User: The target is a NIPSNAP protein from Mycobacteriales: MLGERAAVGPGRPGTVSRWAGTARRDRRGRAYRRWMDDVKVYVIDTVVTKPGRGKDFVDAYLRDYAPGARERGMVLERVVVSPPMWLTGESNTVTATWALDGAAGWWAMTWRGRGDEAVRRWWADAAKFVVERTRSTAAAVADIERLADV

My starting minibinder is: MRYVTVRVRLLIYDEETGRFFVRDLRLQVPESWARRRRRITPKQLQQIALVALARSNAPDFDLEEIEVEVER

Here is the predicted structure of the unmutated complex.
């Protein structure tokens, strides 16, 4: 026998807009801020650039990718380059860490980005600078139990 | 603590082929998540999605759809 099913995609409108659909005064602002500040979910881009293209990638990332990411609710916490010098004949590794307000913030960001042609075009265009890239999700060790307590 | 299995199905965009593919996986969740009506709450769904996508090794912007089914 089949168990209960929940077919929910990032495109389900009720889930993402629930907290925003209440037209109330700033009372929600106080409770909302406490709730949203309890736990962070991180999205981490790690990019190995083509030799000599480290700065070109970072400049393009901050110019062409980051504004859309911010519009989807991502907060850029850190971009670091390894080694800490722009290499002319070798790859740099770039790590960008974004923060979101818990699983709900991550879900809302994912919903807004679902099927976004501009995001896909950015990564396609960025391939000219990139040897390999990964995206991972993470949370602070201290927050793992709280994230699971739902 | 007792656990139940949820089956998760992800519809993911394959950037190389331009087509979608399905990824199926199973997670163990506390039995309390399915106690009433055997329904997953929105918060539970969001947590399941976060973990399932990470295990699928796909970025968030490639996720098209997720289905969750509680099994016992």
């Amino acid at each position: 026998m089949l168990g209960e099913r929940a077919a929910v995609g990032p495109g389900r409108p009720g889930t993402v807009s629930r907290w925003a659909g209440t037209a109330r005064r700033d009372r929600r602002g106080r409770a909302y801020r406490r709730w949203m500040d309890d736990v962070k979910v991180y999205v981490i881009d790690t990019v190995v650039t083509k030799p000599g293209r480290g700065k070109d990638f970072v400049d393009a990332y901050l110019r062409d990718y980051a504004p859309g990411a911010r519009e989807r609710g991502m907060v850029l916490e850190r971009v670091v380059v390894s080694p800490p010098m722009w290499l002319t004949g070798e790859s740099n590794t770039v790590t960008a860490t974004w923060a979101l307000d818990g699983a709900a913030g991550w879900w809302a960001m994912t919903w807004r980005g679902r099927g976004d042609e501009a995001v896909r075009r950015w990564w396609a265009d960025a391939a000219k600078f990139v040897v390999e890239r990964t995206r991972s999700t993470a949370a602070a060790v201290a927050d793992i139990e709280r994230l699971a307590d739902v | 603590m007792r656990y139940v299995t949820v089956r998760v199905r992800l519809l993911i965009y394959d950037e190389e082929t331009g087509r979608f593919f399905v990824r199926d996986l199973r997670l163990q969740v506390p039995e309390s998540w399915a106690r009433r009506r055997r329904r997953i709450t929105p918060k539970q769904l969001q947590q399941i999605a976060l973990v399932a996508l990470a295990r699928s090794n796909a970025p968030d912007f490639d996720l098209e759809e997720i289905e969750v089914e509680v099994e016992r």

Advisor: All structures and binding outcomes here are computed predictions, not assay results.

User: Can I order methionine in place of Leu50, aspartate in place of Ala54 and phenylalanine in place of Leu63 without losing binding? In my second helix, Leu50 rests on target Val41, Trp106 and Thr137, and Ala54 grazes Thr137. My loop residue Leu63 skims target Thr110 and Arg114.

Advisor: Yes, predicted binding improves, making this the parent sequence. The binder shifts: Met50 meets target Trp106, Trp107 and Thr137, Asp54 hydrogen-bonds to Thr137's backbone, and Phe63 lies against target Val8, Trp107, Trp111 and Arg114. The ring may fill that aromatic patch better, but no change is isolated.

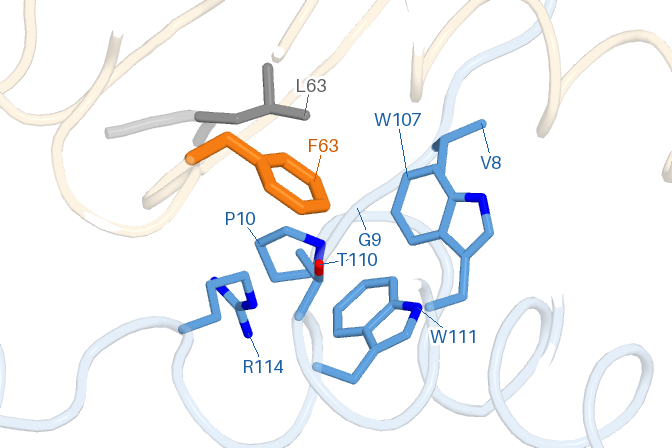
Phenylalanine (orange) in place of Leu63 (gray), with target Trp107, Trp111 and Arg114 (blue). Dashes in these pictures mark polar contacts in a single prediction; the discussion ignores those that don't recur across predictions.

User: What would you anticipate from glutamate in place of Asp62? This loop aspartate bonds to the target's Gly115 backbone and pairs with its Arg120.

Advisor: A large predicted decline. Glu62 hardly reaches target Arg120, and both bonds disappear. The charge is the same, so the extra length probably misplaces the carboxylate.

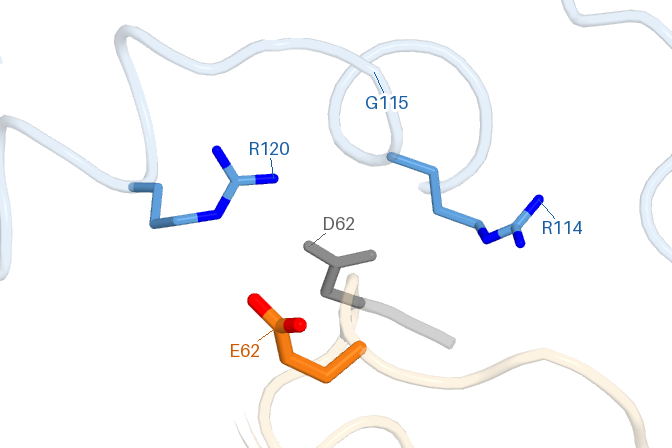
Glutamate in place of Asp62, with target Gly115 and Arg120.

User: Evaluate tyrosine in place of Phe20 and phenylalanine in place of Met50: better, worse or equivalent? My second-strand Phe20 brushes target Arg120, while Met50 touches target Trp106, Trp107 and Thr137.

Advisor: Far worse, as modelled. No reliable binding arrangement emerges, so contacts cannot explain why.

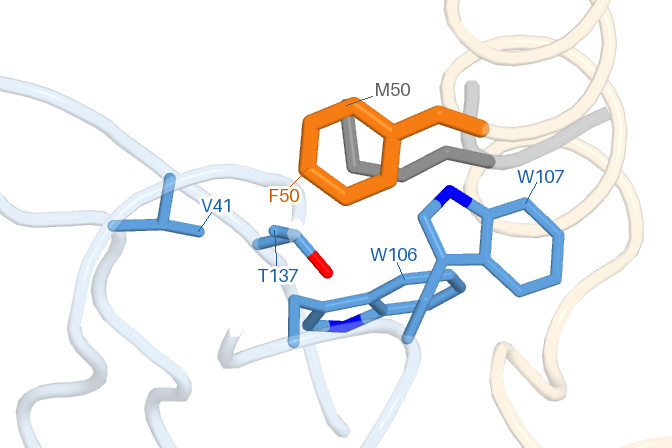
Phenylalanine in place of Met50, with target Trp106, Trp107 and Thr137.

User: Is binding gained or reduced with tryptophan in place of Phe20, threonine in place of Asp54 and tryptophan in place of Glu64? Phe20 grazes target Arg120, Asp54 bonds to target Thr137, and my third-strand Glu64 pairs with target Arg114.

Advisor: Greatly reduced, in the prediction. The binder shifts, Trp20 finds no stable partner, and Thr54 still bonds to target Thr137. Trp64 touches target Arg114 without a salt bridge, a loss that may contribute.

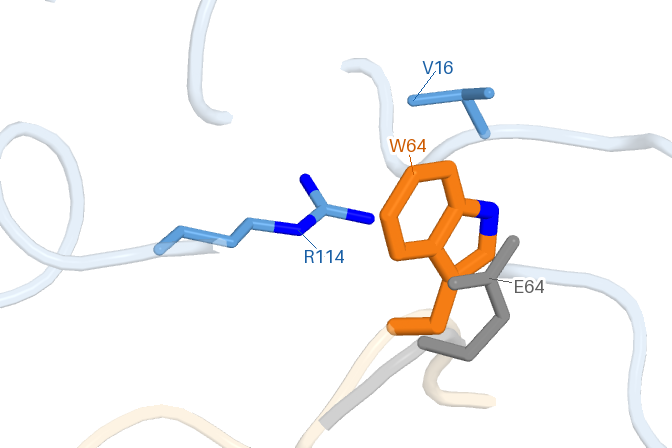
Tryptophan in place of Glu64, with target Val16 and Arg114.

User: What do leucine in place of Asp62 and aspartate in place of Glu65 do to affinity? Asp62 holds target Gly115 and Arg120; my third-strand Glu65 skims target Ala7, Val8 and Pro10.

Advisor: They sharply reduce predicted affinity. Asp65 remains marginal, and Leu62 makes no lasting contact. Leucine cannot supply aspartate's polar bonds, which is the likelier cause.

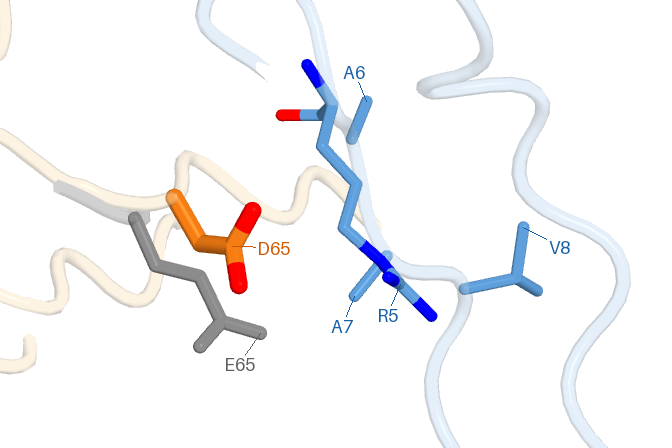
Aspartate in place of Glu65, with target Ala7 and Val8.

User: Would glutamine in place of Met50, serine in place of Asp54 and lysine in place of Glu64 beat the parent sequence? The old residues contact target Trp106, Trp107, Thr137 and Arg114.

Advisor: Probably not; it is predicted to fall far short. In a shifted arrangement, Gln50 keeps both target tryptophans and Ser54 bonds to target Thr137, but Lys64 makes only a backbone bond to target Arg114. Like charges there, or a polar amide on a greasy patch, could hurt.

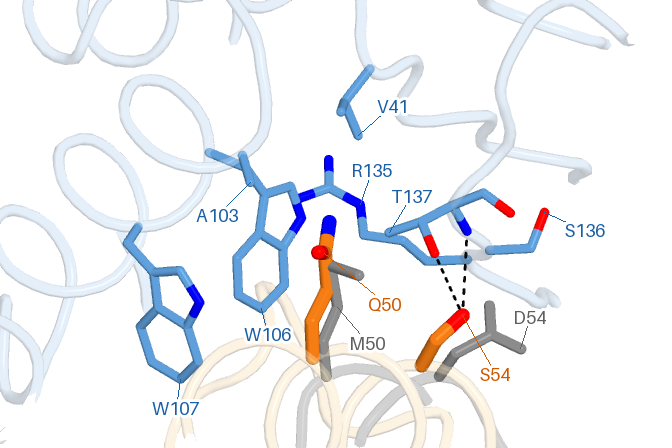
Glutamine in place of Met50 and serine in place of Asp54, with target Trp106, Trp107 and Thr137.

User: Can I safely order arginine in place of Tyr13, methionine in place of Gln46 and glutamate in place of Phe61? My first-strand Tyr13 touches target Arg120; helical Gln46, target Val16, Trp19 and Trp107; and loop Phe61, target Val43, Trp106, Met109 and Arg135.

Advisor: No, binding is expected to drop. The binder sits differently, with Met46 on target Ala103, Ala104 and Trp107. Arg13 pairs with target Glu117 but approaches the positive Arg120, while Glu61 bonds to target Tyr65, Trp123, Arg72 and Arg135. Repulsion and lost aromatic packing may outweigh these bonds.

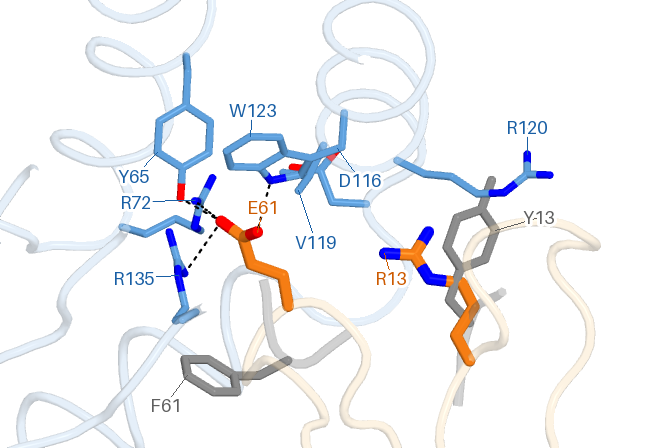
Glutamate in place of Phe61 and arginine in place of Tyr13, with target Arg72, Arg120 and Arg135.

User: What would you expect from valine in place of Asp60? This loop residue hydrogen-bonds to target Tyr65 and Trp123 and pairs with target Arg72 and Arg135.

Advisor: A steep decline in computed binding. Val60 leans on target Trp106 and Thr110 instead, which apparently cannot make up for the polar network.

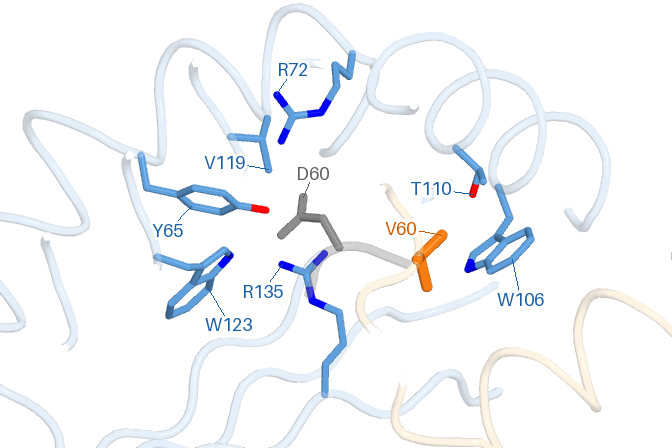
Valine in place of Asp60, with target Tyr65, Arg72, Trp123 and Arg135.

User: Evaluate phenylalanine in place of Met50, serine in place of Phe63 and alanine in place of Glu64. Between them, the old residues cover target Trp106, Trp107 and Trp111 and pair with its Arg114.

Advisor: A much worse binder, by prediction. Its placement is too uncertain to read contacts, though removing an interface ring and an acid plausibly costs something.

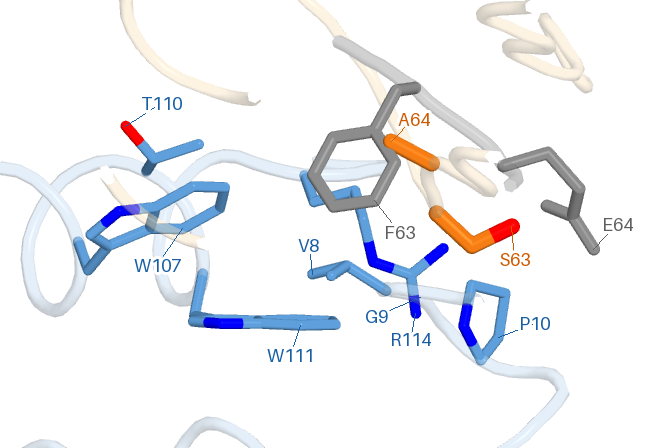
Serine in place of Phe63 and alanine in place of Glu64, overlaid on the parent complex, with target Trp107, Trp111 and Arg114.

User: Is binding gained or reduced with isoleucine in place of Leu45 and methionine in place of Gln47? On my second helix, Leu45 touches target Ala6 and Val8, and Gln47 grazes target Leu147, Ala148 and Val150.

Advisor: Reduced, as modelled. Ile45 meets target Trp107, and Met47 reaches target Ala103 and Leu147. However, binder Met50 and Leu53 lose target Trp107, possibly outweighing those gains.

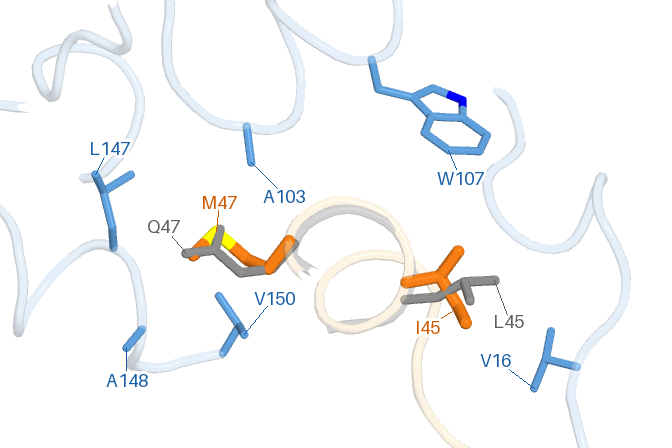
Isoleucine in place of Leu45 and methionine in place of Gln47, with target Ala103, Trp107 and Leu147.

User: How does affinity respond to isoleucine in place of Asp54 and threonine in place of Val68? Asp54 bonds to target Thr137; my third-strand Val68 pairs backbones with target Ala6.

Advisor: Predicted affinity falls steeply, with no dependable complex to explain it. Isoleucine's inability to make a side-chain hydrogen bond is one possible cause.

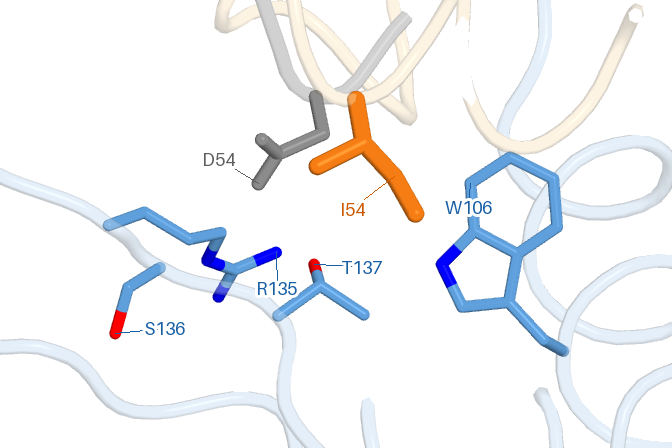
Isoleucine in place of Asp54, with target Ser136 and Thr137.

User: If built, would proline in place of Glu15 beat the parent sequence? This loop glutamate forms a salt bridge with target Arg133.

Advisor: Most likely, yes; predicted binding improves, and this becomes the parent sequence. Pro15 nestles against target Arg120, Trp123 and Ala124. That packing, perhaps with a stiffer loop, seems worth more than the salt bridge.

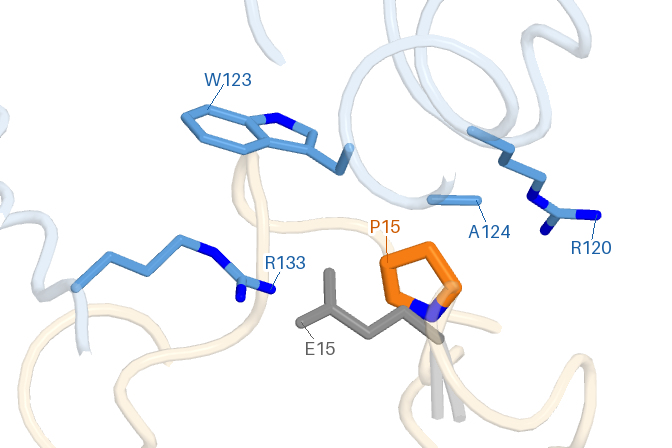
Proline in place of Glu15, with target Arg120, Trp123, Ala124 and Arg133.

User: Can I order arginine in place of Tyr13, arginine in place of Lys43 and aspartate in place of Gln47 without losing binding? Tyr13 touches target Arg120, helical Lys43 touches target Val150, and Gln47 skims the patch around target Leu147.

Advisor: No, predicted binding drops heavily, leaving no trustworthy placement. Repulsion from target Arg120 or a charge beside the nonpolar patch might be responsible.

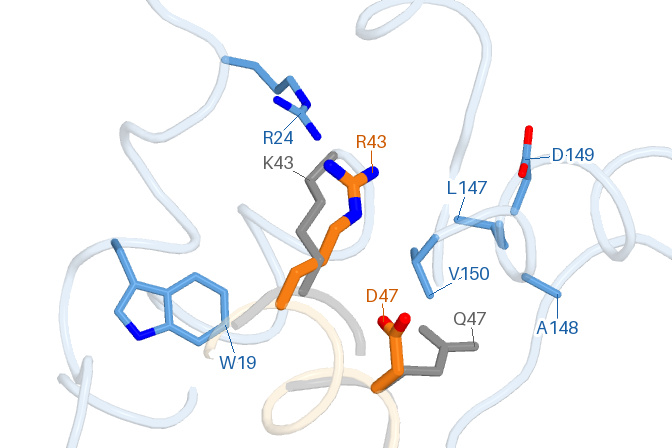
Arginine in place of Lys43 and aspartate in place of Gln47, overlaid on the parent complex, with target Leu147 and Val150.

User: What would you anticipate from leucine in place of Ile40, serine in place of Ala49 and aspartate in place of Glu64? My loop Ile40 brushes target Glu4, helical Ala49 touches target Trp107, and Glu64 pairs with target Arg114.

Advisor: Essentially no predicted change, so the parent sequence stays. Leu40 has no regular partner, and binder Asp60 loses its bridge to target Arg135. Ser49 and Asp64 preserve their predecessors' contacts, probably explaining the tolerance.

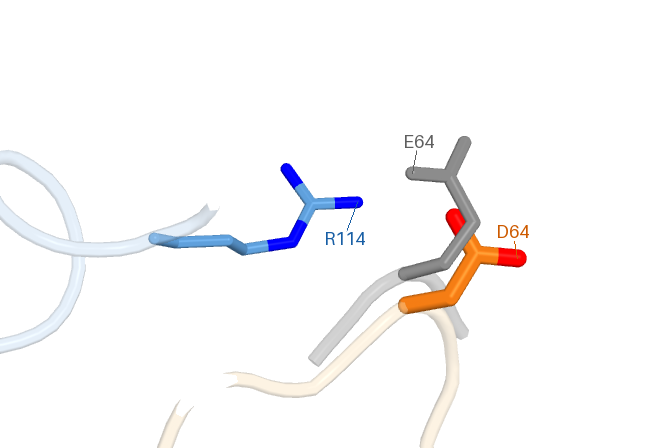
Aspartate in place of Glu64, with target Arg114.

User: Evaluate glutamate in place of Leu45, glycine in place of Ala49 and tyrosine in place of Asp60. Leu45 touches target Ala6, Ala49 touches target Trp107, and Asp60 bridges target Arg72 and Arg135.

Advisor: A worse binder, as computed. Glu45 meets target Val8, and Gly49 scarcely reaches target Trp107. Tyr60 lies along target Val119, Arg120, Trp123 and Arg135 without polar bonds. The missing charge and glycine's tendency to loosen helices may both matter.

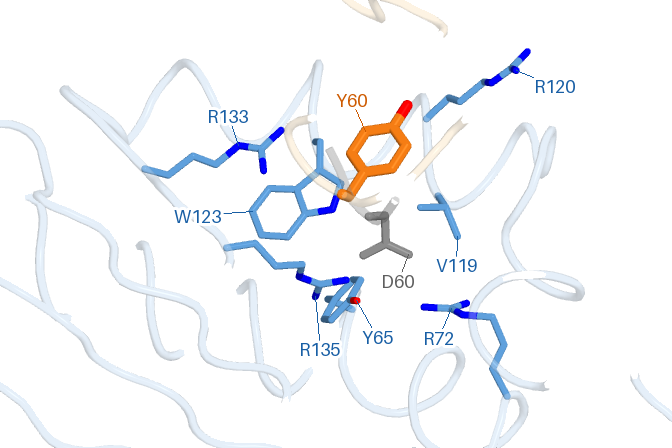
Tyrosine in place of Asp60, with target Arg72, Trp123 and Arg135.

User: Is binding gained or reduced with tyrosine in place of Gln47 and leucine in place of Met50? Gln47 grazes target Leu147, Ala148 and Val150; Met50 touches target Trp106, Trp107 and Thr137.

Advisor: Gained, by prediction, making this the parent sequence. Tyr47 settles onto all three residues that glutamine only grazes, and Leu50 contacts target Val41, Trp106, Thr137 and Leu147. Together they probably cover this nonpolar surface better.

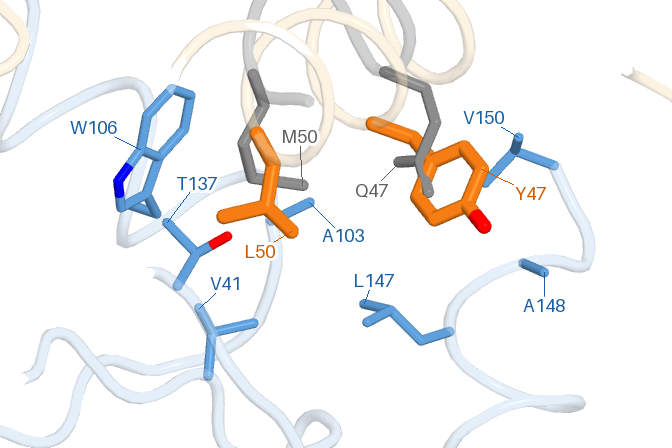
Leucine in place of Met50 and tyrosine in place of Gln47, with target Val41, Trp106, Leu147 and Val150.

User: What do alanine in place of Asp60 and asparagine in place of Phe63 do to affinity? Asp60 now bonds to target Trp123 and Arg135, and Phe63 rests on target Trp107, Thr110 and Trp111.

Advisor: They greatly lower modelled affinity. The binder shifts, Ala60 merely touches target Arg135, and Asn63 bonds to the target's Gly113 backbone. Losing both the salt bridge and the aromatic packing is the likely reason.

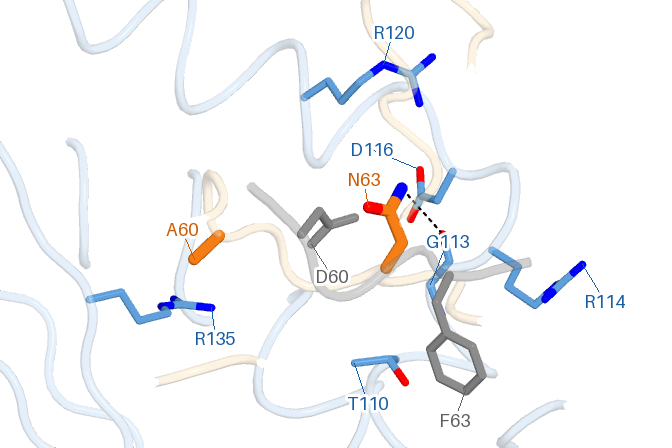
Asparagine in place of Phe63 and alanine in place of Asp60, with target Gly113 and Arg135.

User: Would phenylalanine in place of Asp62 beat the parent sequence? The aspartate touches target Arg114 and bonds to target Gly115 and Arg120.

Advisor: Probably not; predicted binding falls far short. Phe62 lies on target Gly113 and Val119 without either bond. As with glutamate and leucine, this suggests the site needs a short acid.

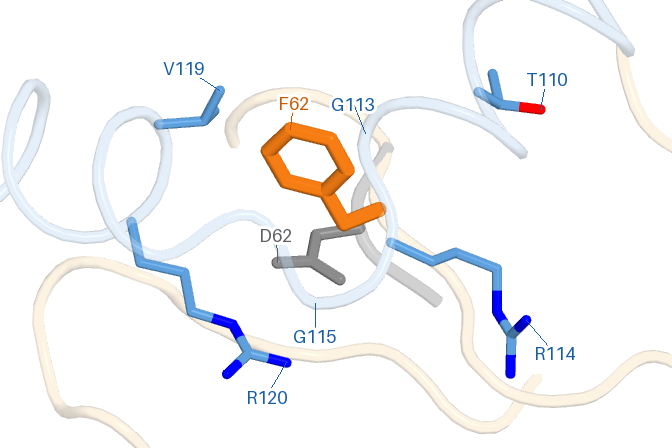
Phenylalanine in place of Asp62, with target Gly113, Gly115, Val119 and Arg120.

User: Can I safely order isoleucine in place of Tyr47 and tyrosine in place of Phe63? Tyr47 covers target Leu147, Ala148 and Val150; Phe63 covers target Trp107, Thr110 and Trp111.

Advisor: No, binding is expected to drop sharply. The binder shifts, Ile47 keeps only target Leu147, and Tyr63 loses target Trp111. Reduced coverage or a poorly accommodated hydroxyl could be responsible.

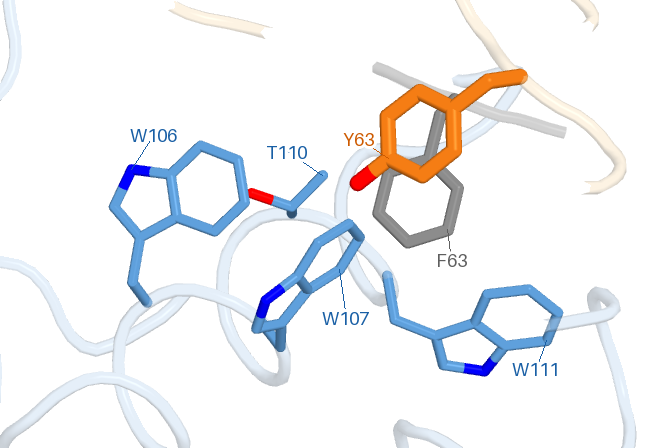
Tyrosine in place of Phe63, with target Trp107, Thr110 and Trp111.

User: Which design is best overall?

Advisor: The current parent sequence, predicted to bind far better than the start, with a confidently modelled interface. It carries Pro15, Tyr47, Asp54 and Phe63, with Leu50 restored: MRYVTVRVRLLIYDPETGRFFVRDLRLQVPESWARRRRRITPKQLQYIALVALDRSNAPDFDFEEIEVEVER

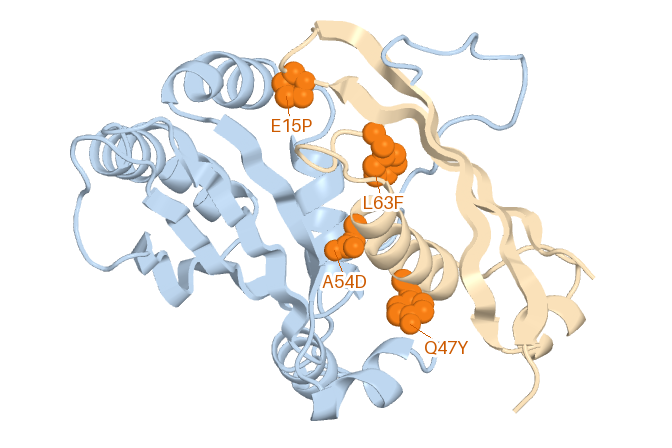
The final complex, with the target pale blue, the binder pale orange and side chains differing from the start as orange spheres.

User: What does this target want from a binder?

Advisor: The predictions favor a binder loop that alternates acids and aromatic rings. Asp60 and Asp62 pair with target Arg135 and Arg120, while Phe61 and Phe63 cover target Trp106, Trp107 and Trp111. Either acid seems acceptable at binder position 64, beside target Arg114.

On the binder's helix, they favor Tyr47 and Leu50 against the nonpolar surface around target Leu147 and Trp106, with Asp54 bonding to the target's Thr137 backbone. Binder Pro15 adds packing by target Trp123. Only Pro15, Asp60 and Asp62 are supported by single changes; the other preferences are inferred from combinations.

They argue against replacing either loop aspartate, even with glutamate at 62. More tentatively, they disfavor polar replacements for the loop phenylalanines, phenylalanine or glutamine at 50, and losing the acid at 54 or 64.